Nanobody variants against a putative pterin-4-alpha-carbinolamine dehydratase

The surface covered by this nanobody (VHH) consists of a helix near the start of the target chain and the loops on either side of it. It combines nonpolar proline, leucine and alanine side chains with several acidic ones and a stretch of accessible backbone. The target is a putative pterin-4-alpha-carbinolamine dehydratase from Paracoccus. All structures and binding effects described here are inferred by computation, not observed in experiments.

Target sequence: MTLARQPITQGAHRLEPETLAARLAELPGWTLTPDGDAIRRIWRLRDFRQAAALANVVAWQAEAANHHPDIAFGWGHASVAFTTHSAKGVTLNDLIMAARLNLALPD

Starting nanobody: EVQLVESGGGLVQPGGSLTLSCAASGFTVSDYFMAWYRQAPGKKRELVAFIFISGMTIYMDSVKGRFTISRDNAKNSVYLQMNSLRAEDTAVYYCAAIDTNLRVRSWGQGTLVTVSS

In silico complex, binder last:
């Protein structure tokens, strides 16, 4: 089963670094934040319209899954960061959302 | 490129203490996740302690409360303080620099720790 097709579940646990490393290898563009608490991807885009459009797609995907990122965007860029606050770090849910966004959004 | 040199290994009695040092050159330790791994004869290399770029730390269960990883940015070095050593802690210990993709960018040569009566 591909990562993107797995369901979002309650009670997910913070992943160990080795498990997270293996999963990040499957998720081009996503990296761990300096504190290790979130994964983040930044898209470089042509203009503000493209950045706003990407942010809206992300917001709809997040709302549908009931698992929400921090979204920031401006002229020519957008960034998305996922964490699981109840687990104080990165869980499988964050990786599932990252995989879904990689399928839904351009490189 | 990055280079890591471990030191401080040796023979120690059970219950004893030892401090491992890892000196870095060619990069700044605070720009990387840093970790200690160990490998006992015939065993897989296993993560012992991990320090994030932010300074937050995590440990394998068997060493939690006994081992402490720390970073000294002024000396561009990482340390592993090992207390209450046990025979099962006997291994070659490796320092590693790890990027935000969680790929190991550099390994040290290793330093042997032997815990024996």
């Amino acid at each position: 089963m591909t990562l993107a097709r797995q369901p979002i579940t309650q009670g997910a646990h913070r992943l160990e670094p080795e498990t997270l490393a293996a999963r990040l290898a499957e998720l081009p563009g996503w990296t761990l934040t300096p504190d290790g608490d979130a994964i983040r991807r930044i898209w470089r885009l042509r203009d503000f319209r493209q950045a706003a459009a990407l942010a809206n797609v992300v917001a709809w995907q997040a709302e549908a899954a009931n698992h929400h990122p921090d979204i920031a965007f401006g002229w020519g860029h957008a960034s998305v960061a996922f964490t699981t606050h109840s687990a104080k770090g990165v869980t499988l849910n964050d990786l599932i959302m990252a995989a879904r966004l990689n399928l839904a959004l351009p490189d | 490129e990055v280079q890591l040199v471990e030191s401080g290994g040796g023979l120690v009695q059970p219950g004893g203490s030892l401090t491992l040092s890892c000196a870095a050159s060619g990069f700044t330790v605070s720009d990387y996740f840093m970790a200690w791994y160990r490998q006992a004869p015939g065993k897989k290399r296993e993560l012992v302690a991990f320090i994030f770029i932010s300074g937050m730390t995590i440990y394998m269960d068997s060493v939690k409360g006994r081992f402490t990883i720390s970073r000294d940015n002024a000396k561009n070095s990482v340390y592993l303080q090992m207390n209450s050593l046990r025979a099962e802690d006997t291994a070659v210990y490796y320092c590693a620099a790890i990027d935000t993709n969680l790929r190991v960018r550099s390994w040290g040569q290793g330093t042997l720790v032997t815990v024996s009566s």

Residues are numbered sequentially along each chain, without an antibody numbering scheme. In the starting model, the nanobody's framework residues Leu47 and, in CDR2, Phe50 and Ile58 gather around target Pro17. Also in CDR2, Phe52 lies against target Asp35 and Gly36, while Ile53 and Ser54 form backbone hydrogen bonds with target Pro34. Phe33 in CDR1 rests on target Leu32 and Pro34. In CDR3, the backbone of Thr100 pairs with that of target Leu32, and Leu102 meets target Leu20, Ala21, Leu24 and Leu32. Each variant is made from, and compared with, the current lead, meaning the best design up to that point.

Provided I58F is present in CDR2, the nanobody's hold on the target is predicted to tighten greatly. The original isoleucine touches target Pro17, whereas the phenylalanine reaches both Glu16 and Pro17. Nanobody Leu47 also picks up a contact with target Glu18. Aromatic rings often sit well against proline, and the longer, flatter side chain probably covers more of the place where the target helix begins. This variant becomes the current lead.

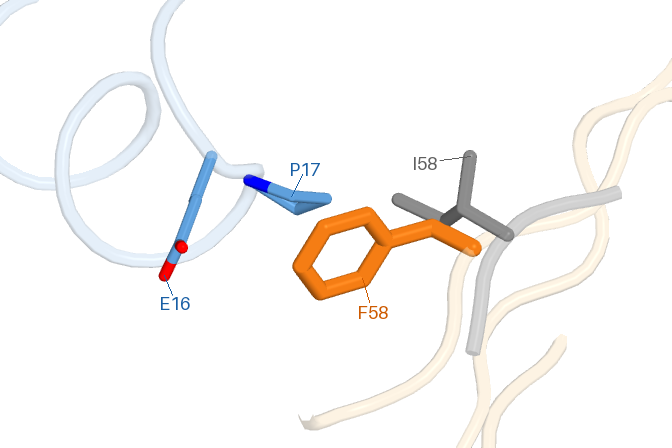
Close-up of I58F with target Glu16 and Pro17, showing the old side chain in gray, the new one in orange and the target residues in blue. These views use one predicted model apiece and draw its polar contacts as dashes; the text goes by what most predictions agree on, which may be fewer bonds.

S54T, also in CDR2, is flagged as likely to make little difference to predicted affinity. Serine here hydrogen-bonds through its backbone to target Pro34 and leans on Asp35. Threonine keeps both interactions and adds some packing against Pro34. A bond between backbones does not require any particular side chain, which may explain why the extra methyl group matters so little. The current lead keeps Ser54.

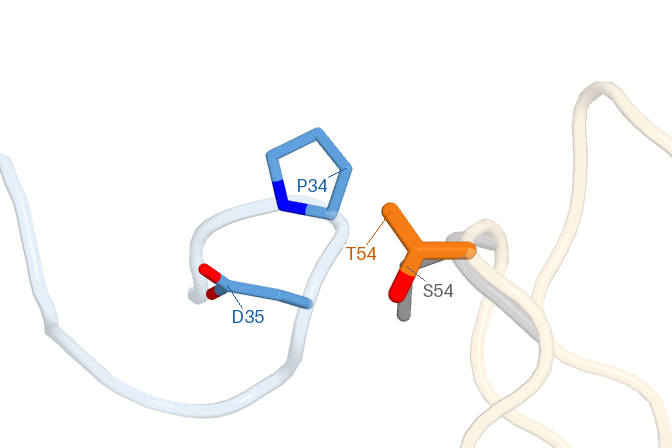
The S54T mutation beside target Pro34 and Asp35.

Relative to the current lead, F52R in CDR2 seems in the model to strongly disfavor complex formation. In the lead, the ring of Phe52 lies across target Leu32, Asp35 and Gly36. With arginine, no reliable bound arrangement is found, so its contacts cannot be described. A positive charge might look like a good match for Asp35, but the result suggests that this part of the loop is better served by a broad ring than by a flexible, charged chain. The mutation is dropped.

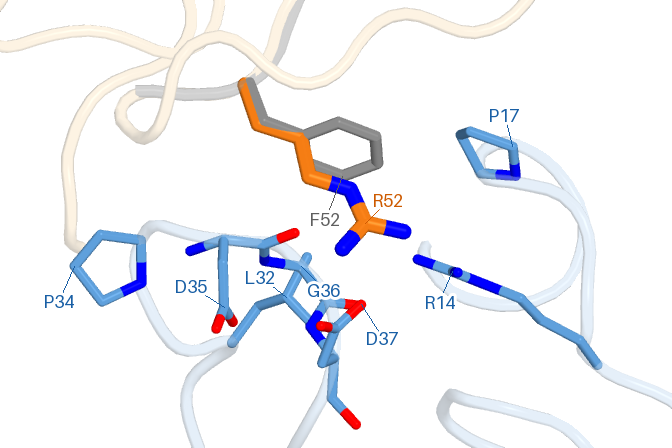
F52R laid onto the earlier design's pose, with nearby target residues including Leu32, Pro34, Asp35 and Gly36.

The computed verdict on F52Y is improved binding. Tyrosine covers the same target residues as phenylalanine, namely Leu32, Asp35 and Gly36, so the contacts alone do not explain the gain. One possibility is that it preserves the ring packing while its hydroxyl suits the polar surroundings of the aspartate and the loop backbone. F52Y joins I58F in the current lead.

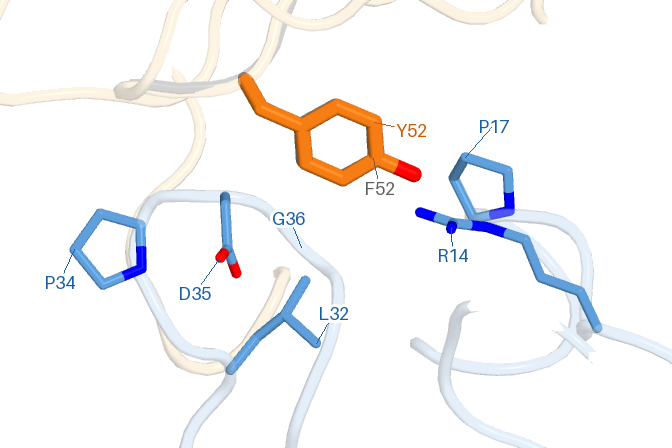
F52Y among target Arg14, Pro17, Leu32, Pro34, Asp35 and Gly36.

Our calculations indicate that L102I, in CDR3, strongly disfavors complex formation. Leucine sits in a nonpolar patch formed by Leu20, Ala21 and Leu24 of the target helix and Leu32 of the following loop. Isoleucine touches the same residues, so no missing partner accounts for the loss. It branches closer to the backbone than leucine does, and that shape may fit the patch less comfortably or strain CDR3. Leu102 stays.

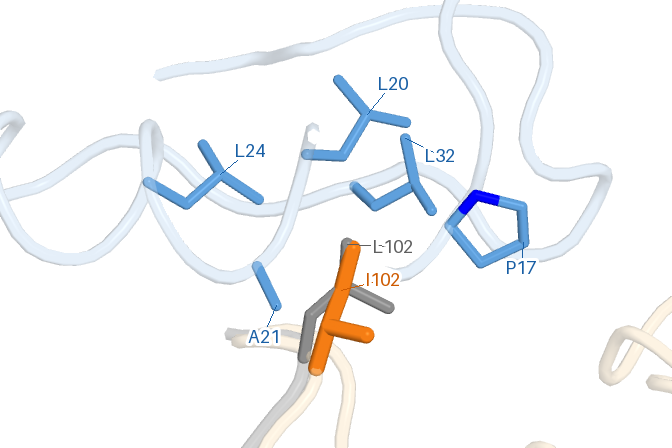
L102I with target Pro17, Leu20, Ala21, Leu24 and Leu32.

With Y52V in place, the nanobody's hold is expected to loosen sharply. The tyrosine spans target Leu32, Asp35 and Gly36, while the valine variant cannot be placed on the target with confidence. Valine is probably too short to replace the ring along this loop, which suggests that being hydrophobic is not enough at this position. The current lead retains Tyr52.

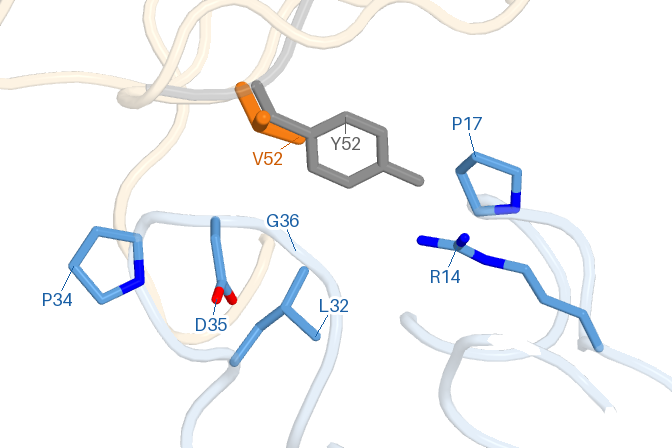
Y52V and the surrounding target residues, including Leu32, Asp35 and Gly36.

L102W is flagged for a large predicted loss of affinity. Leucine fits against target Leu20, Ala21, Leu24 and Leu32, but with tryptophan the modelling yields no trustworthy complex. Although an indole offers more nonpolar surface, it is rigid and bulky, and there may be no room for it where the target helix meets the loop. The variant is set aside.

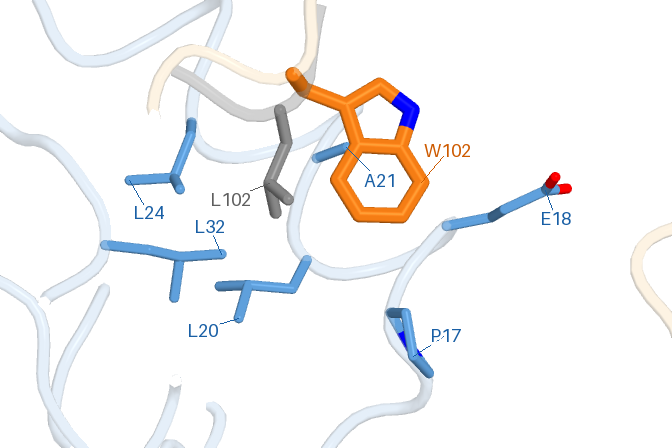
L102W next to target Pro17, Glu18, Leu20, Ala21, Leu24 and Leu32.

Compared with the current lead, S54Y seems to leave modelled complex formation about the same. Tyrosine preserves the serine's backbone hydrogen bond to target Pro34 and its contact with Asp35, and it also presses against Pro34. Elsewhere, nanobody Met56 comes into contact with target Arg14. These additions bring no clear benefit, a reminder that touching more of the target need not improve a design. As with threonine, the backbone interaction may be what counts, and Ser54 is kept.

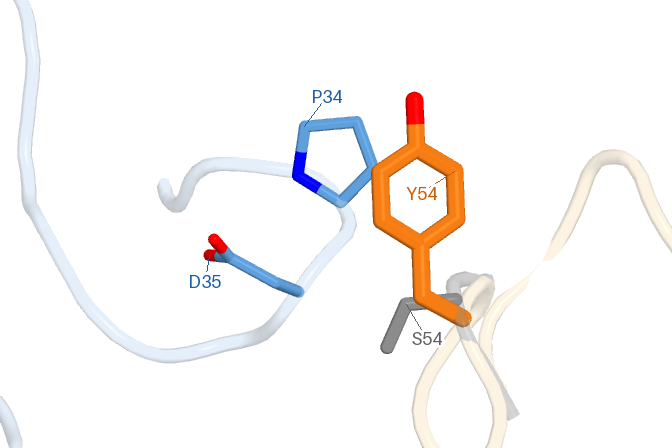
The S54Y mutation beside target Pro34 and Asp35.

For L102E, the predicted verdict is greatly reduced binding. The leucine's packing against target Leu20, Ala21, Leu24 and Leu32 gives way to a complex too uncertain to interpret. Glutamate in the same spot would have to shed water and bury a carboxylate among side chains that cannot compensate for its charge, which is a likely reason for the loss. The mutation is not carried forward.

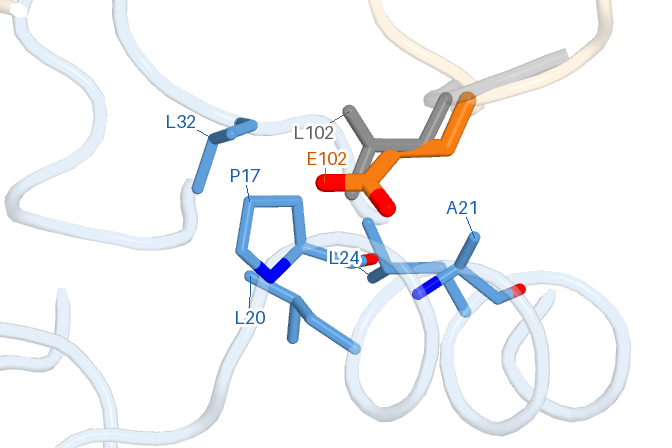
L102E laid onto the earlier design's pose, with target Pro17, Leu20, Ala21, Leu24 and Leu32.

Our calculations indicate that N101T, in CDR3, favors complex formation. Asparagine only grazes target Leu24, Trp30 and Thr31, and threonine does the same, so the contacts offer no explanation. The effect could be indirect: threonine's branched side chain restricts the backbone and may steady the neighboring nanobody residues Thr100 and Leu102, both of which engage the target. The current lead now carries I58F, F52Y and N101T.

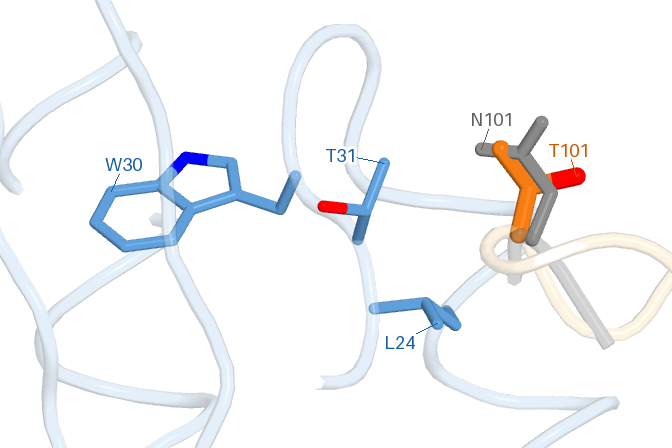
N101T with target Leu24, Trp30 and Thr31.

When F58A is present, the nanobody's hold is predicted to loosen. Phenylalanine covers target Glu16 and Pro17, whereas alanine makes no lasting contact with the target. Together with the earlier comparison against isoleucine, this suggests that position 58 contributes through the reach and surface of its side chain. The current lead keeps Phe58.

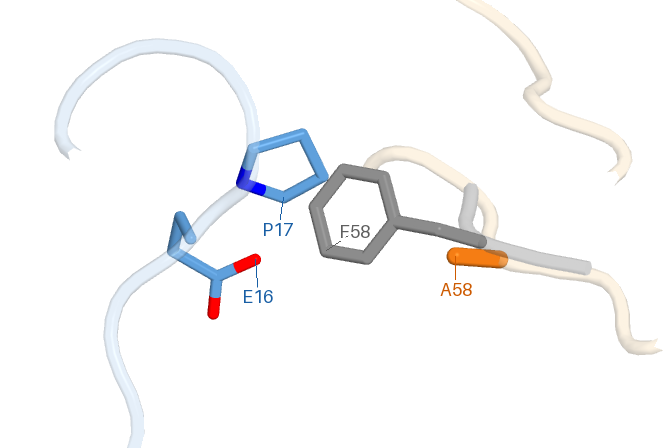
F58A beside target Glu16 and Pro17.

L102I, now made in the lead that contains Thr101, is flagged for a loss of predicted affinity. Once again both isomers touch target Leu20, Ala21, Leu24 and Leu32, leaving shape as a plausible but unproven cause. The penalty is clear, though smaller than before, so the preference for leucine survives the change next door. Leu102 is retained.

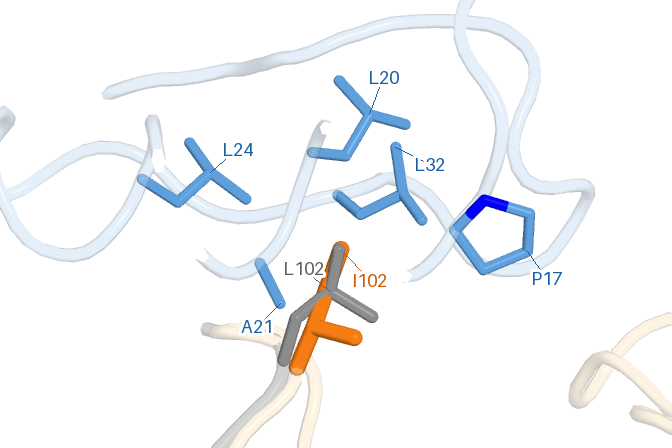
L102I among target Pro17, Leu20, Ala21, Leu24 and Leu32.

Relative to the current lead, F33V in CDR1 appears in the calculations to strongly disfavor complex formation. The nanobody's Phe33 rests on target Leu32 and Pro34, the same residues whose backbones bond to CDR3 and CDR2. With valine, no dependable binding geometry emerges. The smaller side chain probably leaves a gap over this part of the loop and may expose those hydrogen bonds to water. The mutation is discarded.

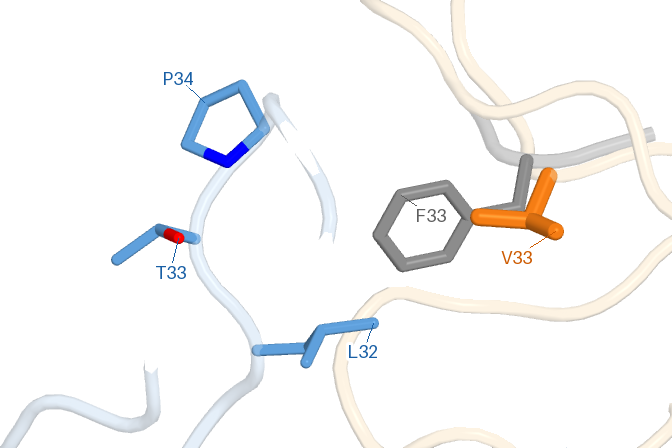
F33V with target Leu32, Thr33 and Pro34.

The computed verdict on Y52F, which restores the starting residue, is reduced binding. Either ring lies against target Leu32, Asp35 and Gly36, so the contacts again fail to distinguish them. The result agrees with the earlier exchange in the opposite direction and points to a benefit from the hydroxyl, whether nanobody position 101 is asparagine or threonine. Tyr52 stays.

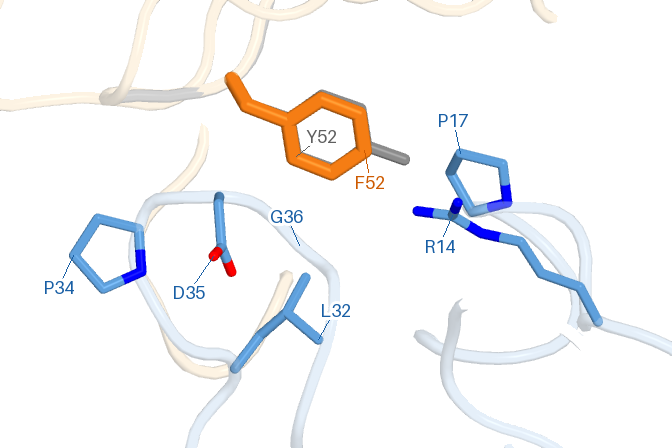
Y52F among target Arg14, Pro17, Leu32, Pro34, Asp35 and Gly36.

Our calculations indicate that F33W strongly disfavors complex formation. Phenylalanine sits against target Leu32 and Pro34, while the tryptophan variant has no convincing placement on the target. Aromatic character alone is apparently insufficient. Since the smaller valine also fares badly, the simplest inference is that the available space closely matches a single six-membered ring. The current lead keeps Phe33.

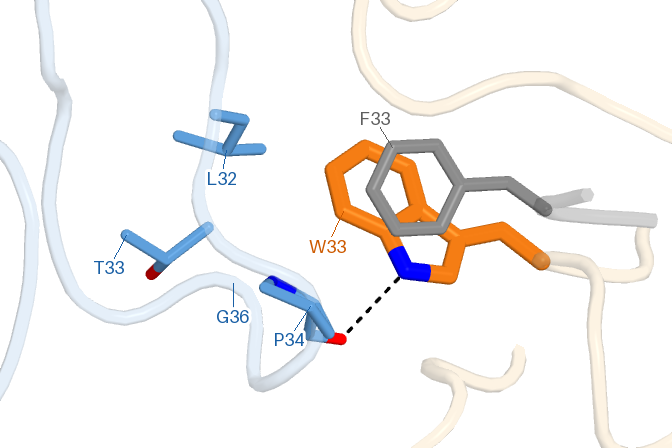
F33W with target Leu32, Thr33 and Pro34.

With R103K in CDR3, the nanobody's hold is expected to stay much as it is. Arginine only brushes target Ala25, and lysine has no persistent contact with the target. The exchange keeps the positive charge and gives up only a marginal interaction, which probably accounts for the similar outcome. The current lead keeps Arg103.

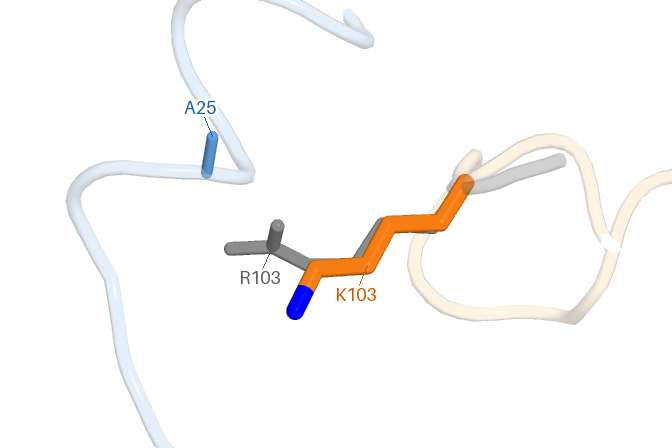
The R103K mutation near target Ala25.

The best design of the series carries F52Y, I58F and N101T, and it is predicted to bind far better than the starting nanobody. Its interface is modelled with confidence. Alongside the contacts described above, framework Tyr37 hydrogen-bonds to target Glu18, and nanobody Thr100 lies against target Thr31.

Final nanobody: EVQLVESGGGLVQPGGSLTLSCAASGFTVSDYFMAWYRQAPGKKRELVAFIYISGMTFYMDSVKGRFTISRDNAKNSVYLQMNSLRAEDTAVYYCAAIDTTLRVRSWGQGTLVTVSS

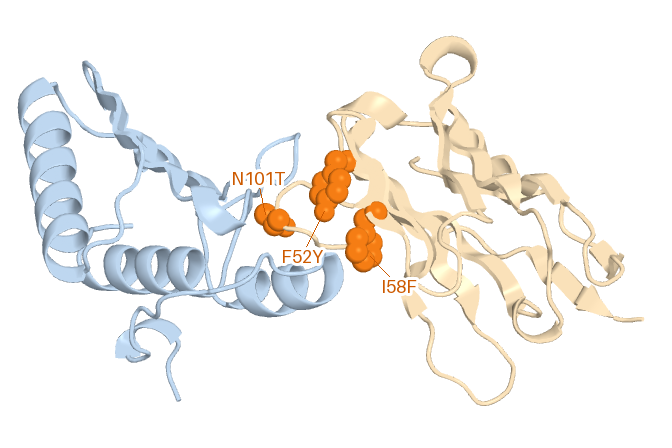
The whole final complex, with the target in pale blue, the nanobody in pale orange and the side chains changed by F52Y, I58F and N101T as orange spheres.

For this target, the predictions favor a binder that places aromatic rings over the prolines and the loop, and a leucine in the nonpolar patch between helix and loop. On this nanobody, that means Phe58 against target Glu16 and Pro17, Phe33 against target Leu32 and Pro34, and a ring at position 52, preferably tyrosine, along target Leu32, Asp35 and Gly36. Leu102 is preferred over every alternative tried against target Leu20, Ala21, Leu24 and Leu32, and threonine is favored over asparagine at position 101 despite making little contact. The backbone hydrogen bonds from nanobody residues 53, 54 and 100 appear in both the starting and final models and are probably worth preserving.

The predictions are tolerant of serine, threonine or tyrosine at nanobody position 54, and of arginine or lysine at 103. They argue against small aliphatic side chains at 33, 52 or 58, tryptophan at 33 or 102, the charges of arginine at 52 and glutamate at 102, and even the seemingly conservative isoleucine at 102.